# Side-chain substitutions in a minibinder against a pectinesterase inhibitor domain

The target was a pectinesterase inhibitor domain-containing protein from the core genistoids.

Target sequence: MNSSKVSYLLPTLFMILISHSPIPASSQSLYESVCKETGQDAGLCLQLLKANPQISSAKNYRDLSKLILDLAITKGTQGQNVLLNLQKTNPSPAIRQCATNDYVGTIGSLKSAIRELPVDLQTAQYDARVAGDGPANCATAITAAKINNPTIFNINKMTSLLCKVAFLALEHVS

Starting minibinder sequence: SEELDVLYTFILLDVKAALNKGEKFSEEDKEVIKKIVAYLEESKGNDEAFAALLQDEDQKENYQKLKEMLQ

Predicted starting complex, target first:
Amino acid sequence: MNSSKVSYLLPTLFMILISHSPIPASSQSLYESVCKETGQDAGLCLQLLKANPQISSAKNYRDLSKLILDLAITKGTQGQNVLLNLQKTNPSPAIRQCATNDYVGTIGSLKSAIRELPVDLQTAQYDARVAGDGPANCATAITAAKINNPTIFNINKMTSLLCKVAFLALEHVS
Amino acid sequence: SEELDVLYTFILLDVKAALNKGEKFSEEDKEVIKKIVAYLEESKGNDEAFAALLQDEDQKENYQKLKEMLQ
Repeated sequence: MNSSKVSYLLPTLFMILISHSPIPASSQSLYESVCKETGQDAGLCLQLLKANPQISSAKNYRDLSKLILDLAITKGTQGQNVLLNLQKTNPSPAIRQCATNDYVGTIGSLKSAIRELPVDLQTAQYDARVAGDGPANCATAITAAKINNPTIFNINKMTSLLCKVAFLALEHVS
Repeated sequence: SEELDVLYTFILLDVKAALNKGEKFSEEDKEVIKKIVAYLEESKGNDEAFAALLQDEDQKENYQKLKEMLQ
């Protein structure tokens, strides 16, 4: 399971392999503590973060928060690209709102949180918290438009969860 | 479960992204991908969420292309 290219190019597939392999028990990593705070989403949180060796080995919450923000931006951007493609092939006002307003706002807020982290922790925490508004607003618009698309639902779930996890990690920073 | 649905969705999005970039995989990479495909094939028969995801024609095509990378 040590192919550098597969873990780099197909990271979600790598996460599934990691979650089914014996992994050395590390007592209470920082990311495990943050995932526990998500409640019902703790299982998905653990699966997403466990496969990232930088996250799973992070030694302080400031480094952990930056890494989780980076992951949220990556997954949010990936979700936005799917929404942009759907708008090209099946145009709708709801999908356009998702791809442009909602996800632009989320990705912008997450990037702002990274920039603010070294100089204004409270503003970084605020920006990570409000970043979750994008997938929430998108989900509301998609439901109101009666669009039943499991891919959109799963994109929103991933992005919403990672915004929440980033916020929770930032709350641990001192 | 809902957790697996999210993971399966992003697996197939990763495949699409790699194929769009024209990525080539070494034989060592292909061995890792074989293990992943074997796991997903087992899930297809035992996991209603993965089977349902493959009803989406785009995701079905992405999965077929993943398998074709193995020949």

All structures and effects described here came from structural modelling and remain predictions, unverified by measurement.

## Variant 1

The binder received Glu3Phe, Ile11Val and Leu13Ala in helix 1, and Phe25Tyr in the following loop. The starting design had no reliable placement on the target, so the old residues had no assignable contacts.

The variant underperformed in silico. It too lacked a credible pose, leaving the cause unclear, and the starting design remained the running best.

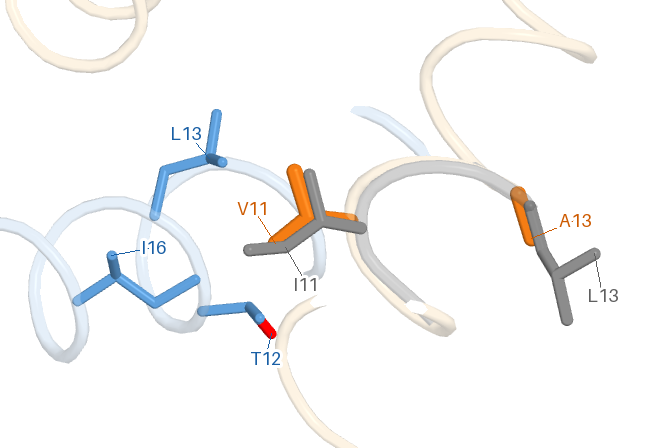
Ile11Val and Leu13Ala are shown with target Thr12, Leu13 and Ile16 (old side chains gray, new ones orange, target residues blue). Only one of the repeated predictions is pictured each time, with dashes for its possible hydrogen bonds; the text counts only contacts that most of the models share.

## Variant 2

Leu7Ala alone shortened a hydrophobic side chain in helix 1 whose partners were still undefined.

Computed binding went down, and the substitution was dropped. With neither design convincingly placed, no contact could explain the difference.

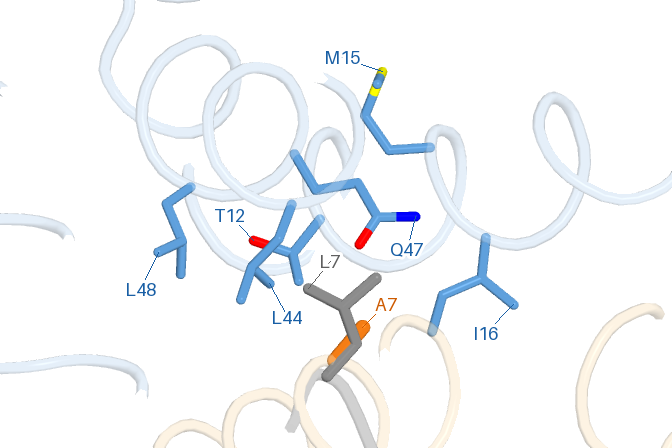
Leu7Ala is shown with target Ile16, Leu44, Gln47 and Leu48.

## Variant 3

Asp5Glu and Tyr8Leu in helix 1 were combined with Val32Ile in helix 2, again at positions without established contacts.

Together they produced a predicted gain and became the running best. A credible pose emerged: Leu8 rested against target Leu13, Ile32 met target Leu10, Pro11 and Phe14, and Glu5 grazed target Asn154. Aliphatic side chains plausibly suited the target's hydrophobic N-terminal helix, although no single substitution could be credited.

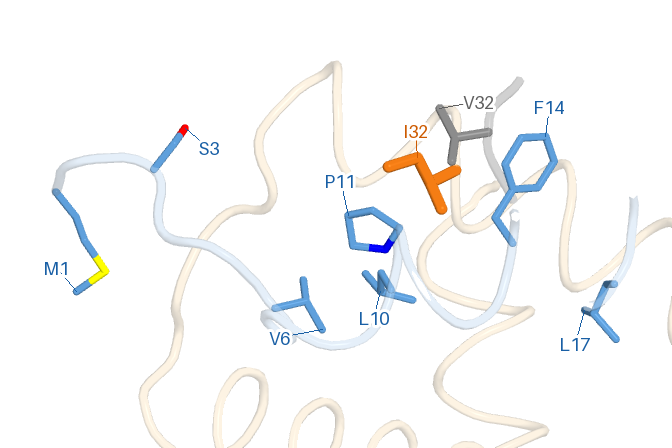
Val32Ile is shown with target Leu10, Pro11 and Phe14.

## Variant 4

Phe10Met replaced a helix 1 aromatic ring that lay against target Lys75, Gln78, Ile155 and Met158.

The predicted loss was large, and the variant was discarded. The complex no longer had a dependable pose. Methionine is hydrophobic but narrow and flexible, so this site probably needed the broad, rigid surface of the ring.

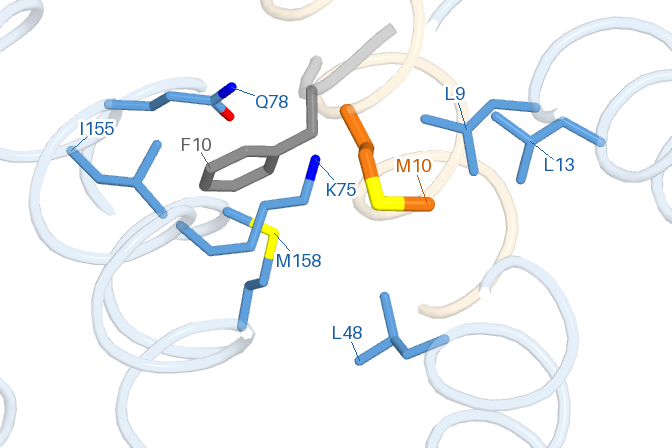
Phe10Met is shown with target Lys75, Gln78, Ile155 and Met158.

## Variant 5

Glu2Phe altered the start of helix 1, where the glutamate touched target Phe153 and Lys157 and formed a salt bridge with the lysine.

This substitution was predicted to diminish binding and was not kept. Phe2 only brushed the same residues. Binder Glu5 gained packing and a hydrogen bond with target Asn154, but these apparently did not compensate for the missing charge pair.

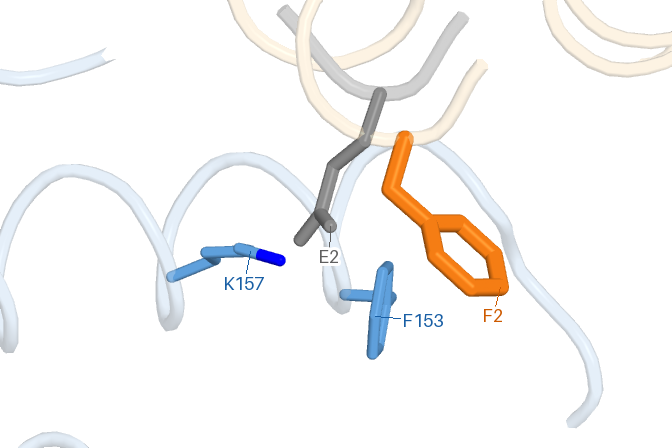
Glu2Phe is shown with target Phe153 and Lys157.

## Variant 6

Leu7Ala and Leu13Glu in helix 1 accompanied Glu23Gln in the loop. Binder Leu7 had contacted target Leu9, binder Leu13 had contacted target Val82, and Glu23 had no consistent partner.

Computed binding fell sharply, leaving Variant 3 as the running best. No reliable pose remained. Trimming one leucine and placing a charge at the other could both have weakened hydrophobic packing, but their effects were not separated.

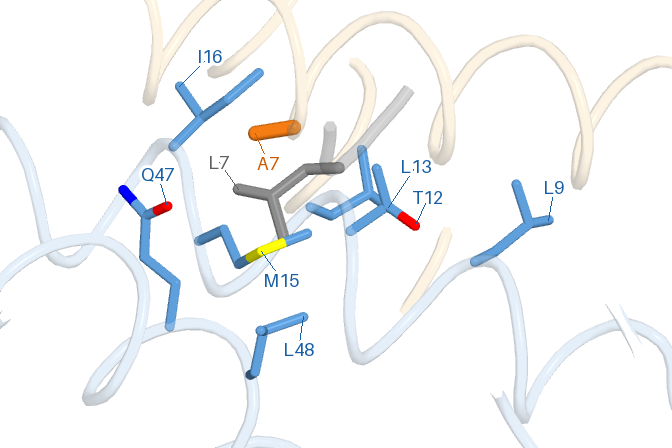
Leu7Ala is shown with target Leu9, Ile16 and Leu48.

## Variant 7

This variant combined Glu2Phe, Phe10Glu, Glu23Asp and Asp29Tyr. Glu2 had paired with target Lys157, Phe10 had occupied the site around target Ile155 and Met158, and Asp29 in helix 2 had touched target Leu10. Glu23 made no lasting contact.

It underperformed badly in silico and was set aside. Its placement became uncertain. Burying a carboxylate in place of Phe10 was a plausible cause, though the phenylalanine at position 2 had already been unfavorable alone.

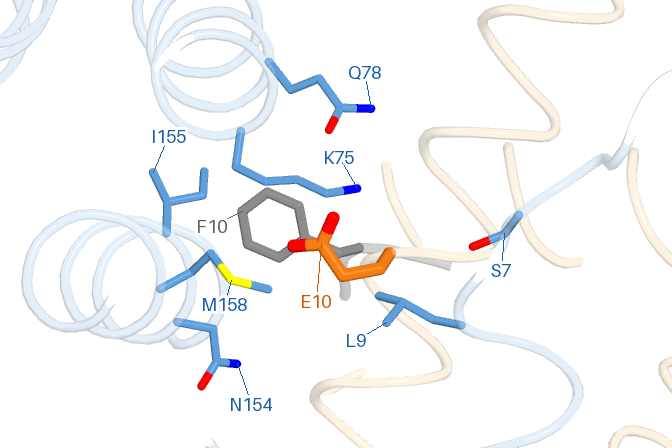
Phe10Glu is shown with target Lys75, Gln78, Ile155 and Met158.

## Variant 8

Val6Trp enlarged a helix 1 residue nestled among target Leu44, Asn154, Lys157 and Met158.

A large predicted loss followed, and valine was retained. The model could not settle on a pose, suggesting that the indole ring was too big for the space and kept the helix from seating.

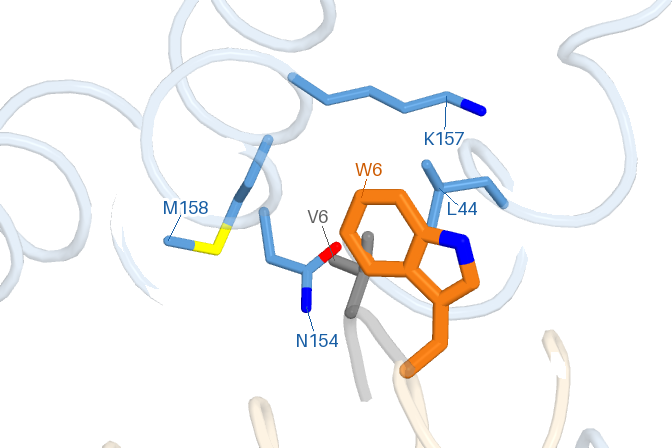
Val6Trp is shown with target Leu44, Asn154, Lys157 and Met158.

## Variant 9

Val6Phe and Thr9Asp in helix 1 were joined by Tyr39Arg in helix 2. Val6 had filled the recess by target Leu44, Thr9 had hydrogen-bonded to target Asn154, and Tyr39 had leaned on target Leu17.

The combination was predicted to diminish binding greatly and was rejected. It had no trustworthy pose. Crowding at position 6 would agree with the tryptophan result, but either new charge might also have contributed.

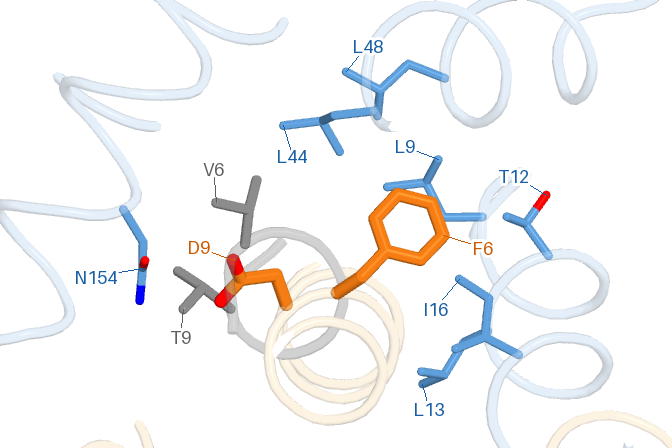
Val6Phe and Thr9Asp are shown with target Leu44, Leu48 and Asn154.

## Variant 10

Glu3Met changed a helix 1 residue that touched target Leu44 and hydrogen-bonded to its backbone.

Computed binding went up, making this variant the running best. Met3 gave up the hydrogen bond but packed against both Leu44 and Gln47 of the target. A flexible nonpolar chain probably matched the leucine better than a carboxylate, which is costly to strip of water.

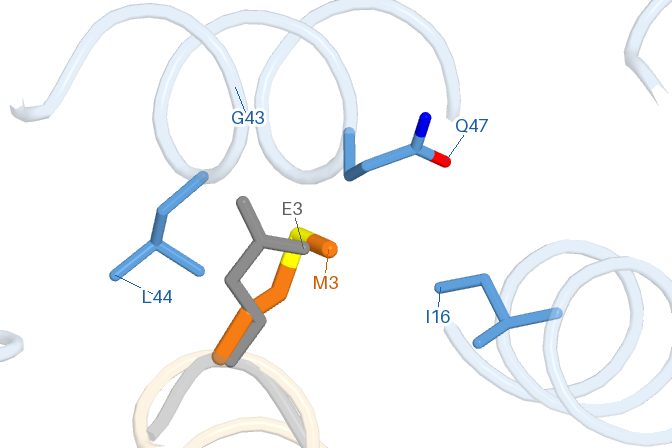
Glu3Met is shown with target Gly43, Leu44 and Gln47.

## Variant 11

Leu7Val, Glu23Ser, Phe25Val and Ile36Leu were introduced together. Leu7 had contacted target Leu9 and Leu44, while the loop residues Glu23 and Phe25 had grazed target Ser4 and packed against target Val6, respectively. Ile36 in helix 2 had met target Leu13, Phe14 and Leu17.

The variant fell far short of the running best in silico and was dropped. No convincing pose survived. Shrinking or reshaping several hydrophobic side chains may have loosened the fit along the target's N-terminal segment.

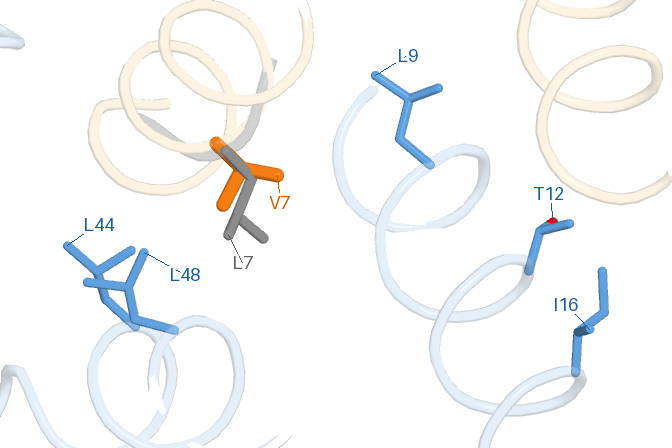
Leu7Val is shown with target Leu9, Ile16 and Leu44.

## Variant 12

Gln55Glu placed a negative charge in helix 3, where the glutamine had lightly touched target Pro150.

The result was a predicted loss, so glutamine stayed. Glu55 found no stable partner, and binder Ala52 also lost contact with Pro150. The charge may have disfavored close approach to this nonpolar ring.

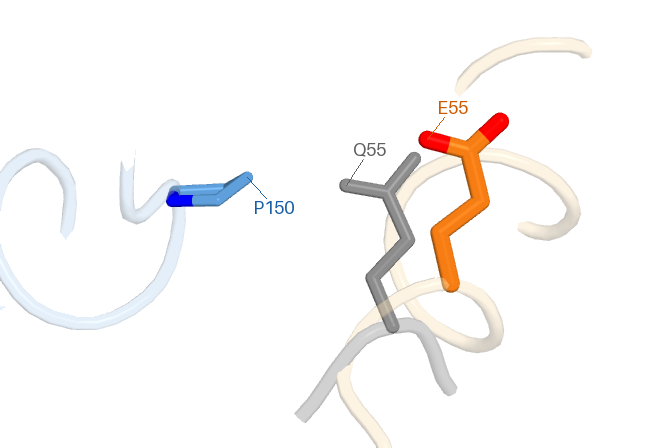
Gln55Glu is shown with target Pro150.

## Variant 13

The next substitutions were Glu2Ile, Phe10Val, Glu23Arg and Gln55Asn. Glu2 had supplied the salt bridge to target Lys157, and Phe10 the packing around target Met158. Glu23 and Gln55 had only skimmed target Ser4 and Pro150, respectively.

Computed binding dropped steeply, and Variant 10 remained the running best. The pose was again unresolved. Losing both the charge pair and the ring was a likely explanation, consistent with the earlier single substitutions.

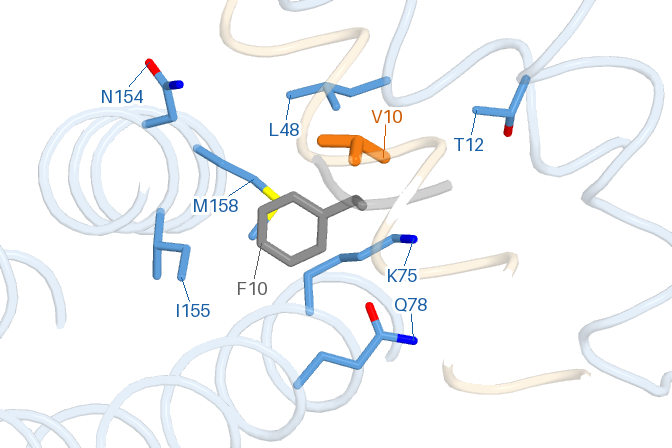
Phe10Val is shown with target Lys75, Gln78, Ile155 and Met158.

## Variant 14

Asp14Gln neutralized and lengthened a helix 1 residue that formed a salt bridge with target Lys75 and hydrogen bonds with target Ser7 and Gln78.

It was predicted to diminish binding severely and was not adopted. The binder lost its defined placement. Glutamine can hydrogen-bond but cannot pair charges with lysine, and its extra length may have disrupted the polar network.

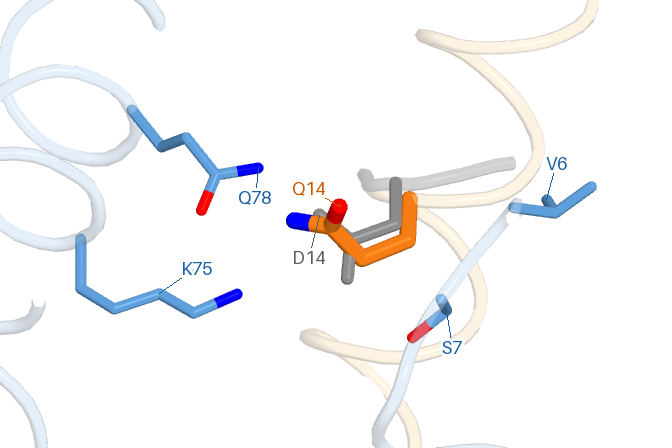
Asp14Gln is shown with target Ser7, Lys75 and Gln78.

## Variant 15

Thr9Gly removed a helix 1 side chain that packed against target Asn154 and hydrogen-bonded to it.

This variant underperformed by a wide margin in silico and was discarded. It yielded no dependable pose. Besides removing those contacts, glycine may have destabilized the helix that presented Val6 and Phe10.

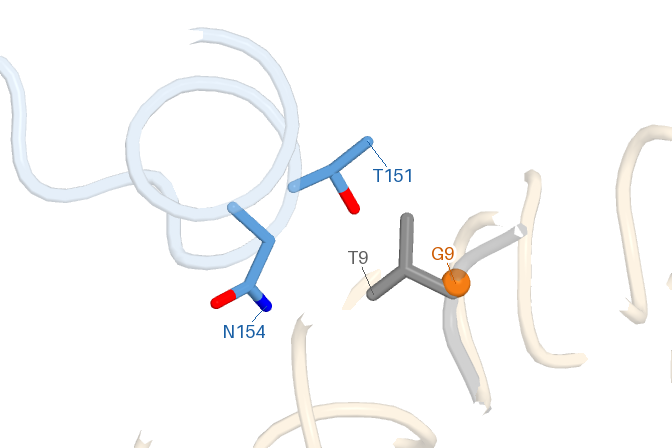
Thr9Gly is shown with target Thr151 and Asn154.

## Variant 16

Glu5Asp in helix 1, Ala38Glu in helix 2, Ala49Lys in helix 3 and Gln59Phe in a loop were made together. Glu5 and Gln59 had brushed target Asn154 and Thr151, respectively, while neither alanine had a regular partner.

The set was predicted to boost binding greatly and became the running best. Lys49 packed against target Pro150 and Asp5 still grazed Asn154, whereas Glu38 and Phe59 made no persistent contact.

The pose also shifted. Binder Phe10 gained target Leu48 and Leu71, and binder Leu7 exchanged target Leu9 for Gln47. Glu2 lost its packing against target Lys157, and Thr9 lost its hydrogen bond to Asn154, which was evidently dispensable in this pose. Better seating of Phe10 may have driven the gain, but the responsible substitution was not isolated.

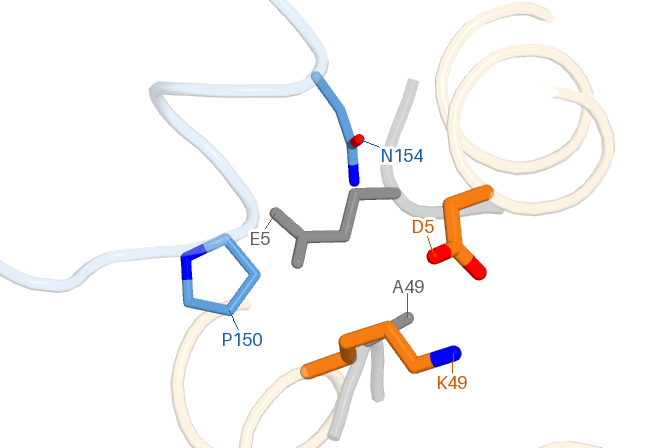
Ala49Lys and Glu5Asp are shown with target Pro150 and Asn154.

## Variant 17

Val6Tyr introduced a phenol ring where valine still sat among target Leu44, Asn154, Lys157 and Met158.

Computed binding went down sharply, and the substitution was rejected. No credible pose was found. All three aromatic replacements at this position had now accompanied large predicted losses, pointing to a size limit.

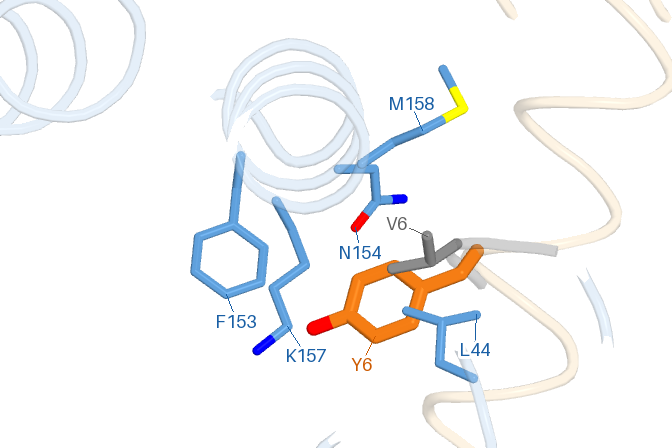
Val6Tyr is shown with target Leu44, Asn154, Lys157 and Met158.

## Variant 18

Ile32Val restored the original helix 2 residue, replacing an isoleucine that contacted target Leu10 and Pro11.

The variant outperformed the running best in silico and was kept. Val32 touched only Leu10, and the pose shifted again. Binder Asp29 gained a hydrogen bond to the backbone of target Val6, Ile33 packed against that valine, and the Lys49 backbone bonded to target Thr151. Meanwhile, binder Glu48 left target Pro150, and Gln55 lost hydrogen bonds to target Thr89 and Asn149. The smaller side chain may have let helix 2 settle closer to the target's N-terminus.

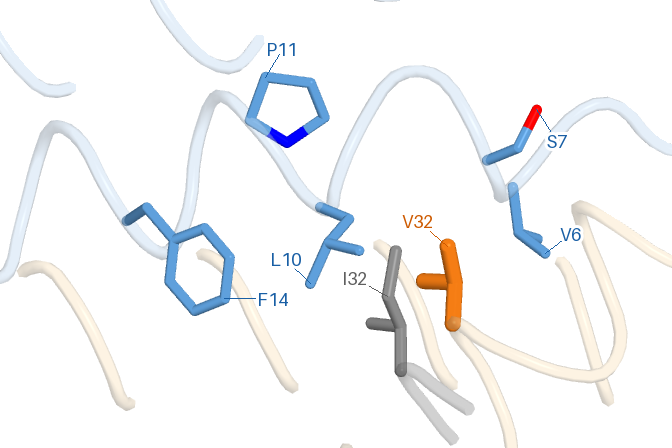
Ile32Val is shown with target Val6, Ser7, Leu10 and Pro11.

## The final design

Variant 18 was the best overall, with a confidently modelled interface and a large predicted gain over the start. It retained Glu3Met, Tyr8Leu, Ala38Glu, Ala49Lys and Gln59Phe, while positions 5 and 32 had reverted.

Final sequence: SEMLDVLLTFILLDVKAALNKGEKFSEEDKEVIKKIVEYLEESKGNDEKFAALLQDEDFKENYQKLKEMLQ

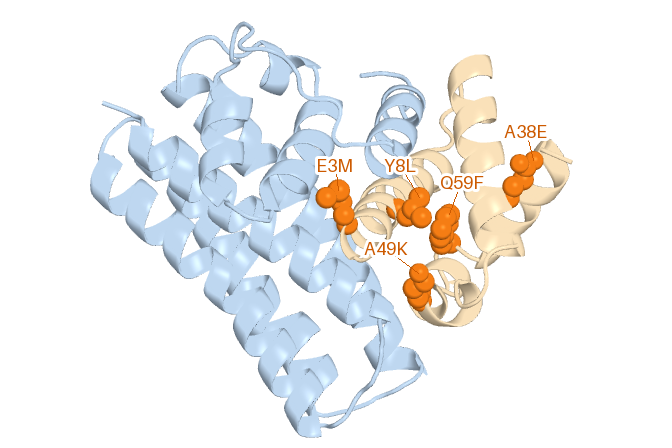
The final complex is shown with the target in pale blue, the binder in pale orange and side chains that differ from the start as orange spheres.

## What the predictions favored for this target

Binder helix 1 carried the core of the interface. The predictions favored an aromatic Phe10 against target Leu48, Leu71, Lys75 and Met158, a compact Val6 between target Leu44 and Met158, and a nonpolar Met3 beside target Leu44. Acidic residues flanked this core, with Glu2 pairing with target Lys157 and Asp14 with target Lys75. Thr9 covered target Asn154. Leucines at binder positions 7 and 13 added packing, although the evidence for them was less direct.

In helix 2, Val32, Ile33 and Ile36 gave the target's N-terminal helix aliphatic partners, with valine preferred to isoleucine at position 32 in the final setting. Asp29 added hydrogen bonds to target Val6 and Ser7. Further along, Lys49 and Ala52 met target Pro150 and Thr151, and binder residues 56 to 58 offered acidic groups to target Asn85 and Lys88, though none of these was tested singly.

The predictions argued against aromatic bulk at binder position 6, removal of the ring at 10, loss of the negative charge at 2 or 14, glycine at 9 and glutamate at 55.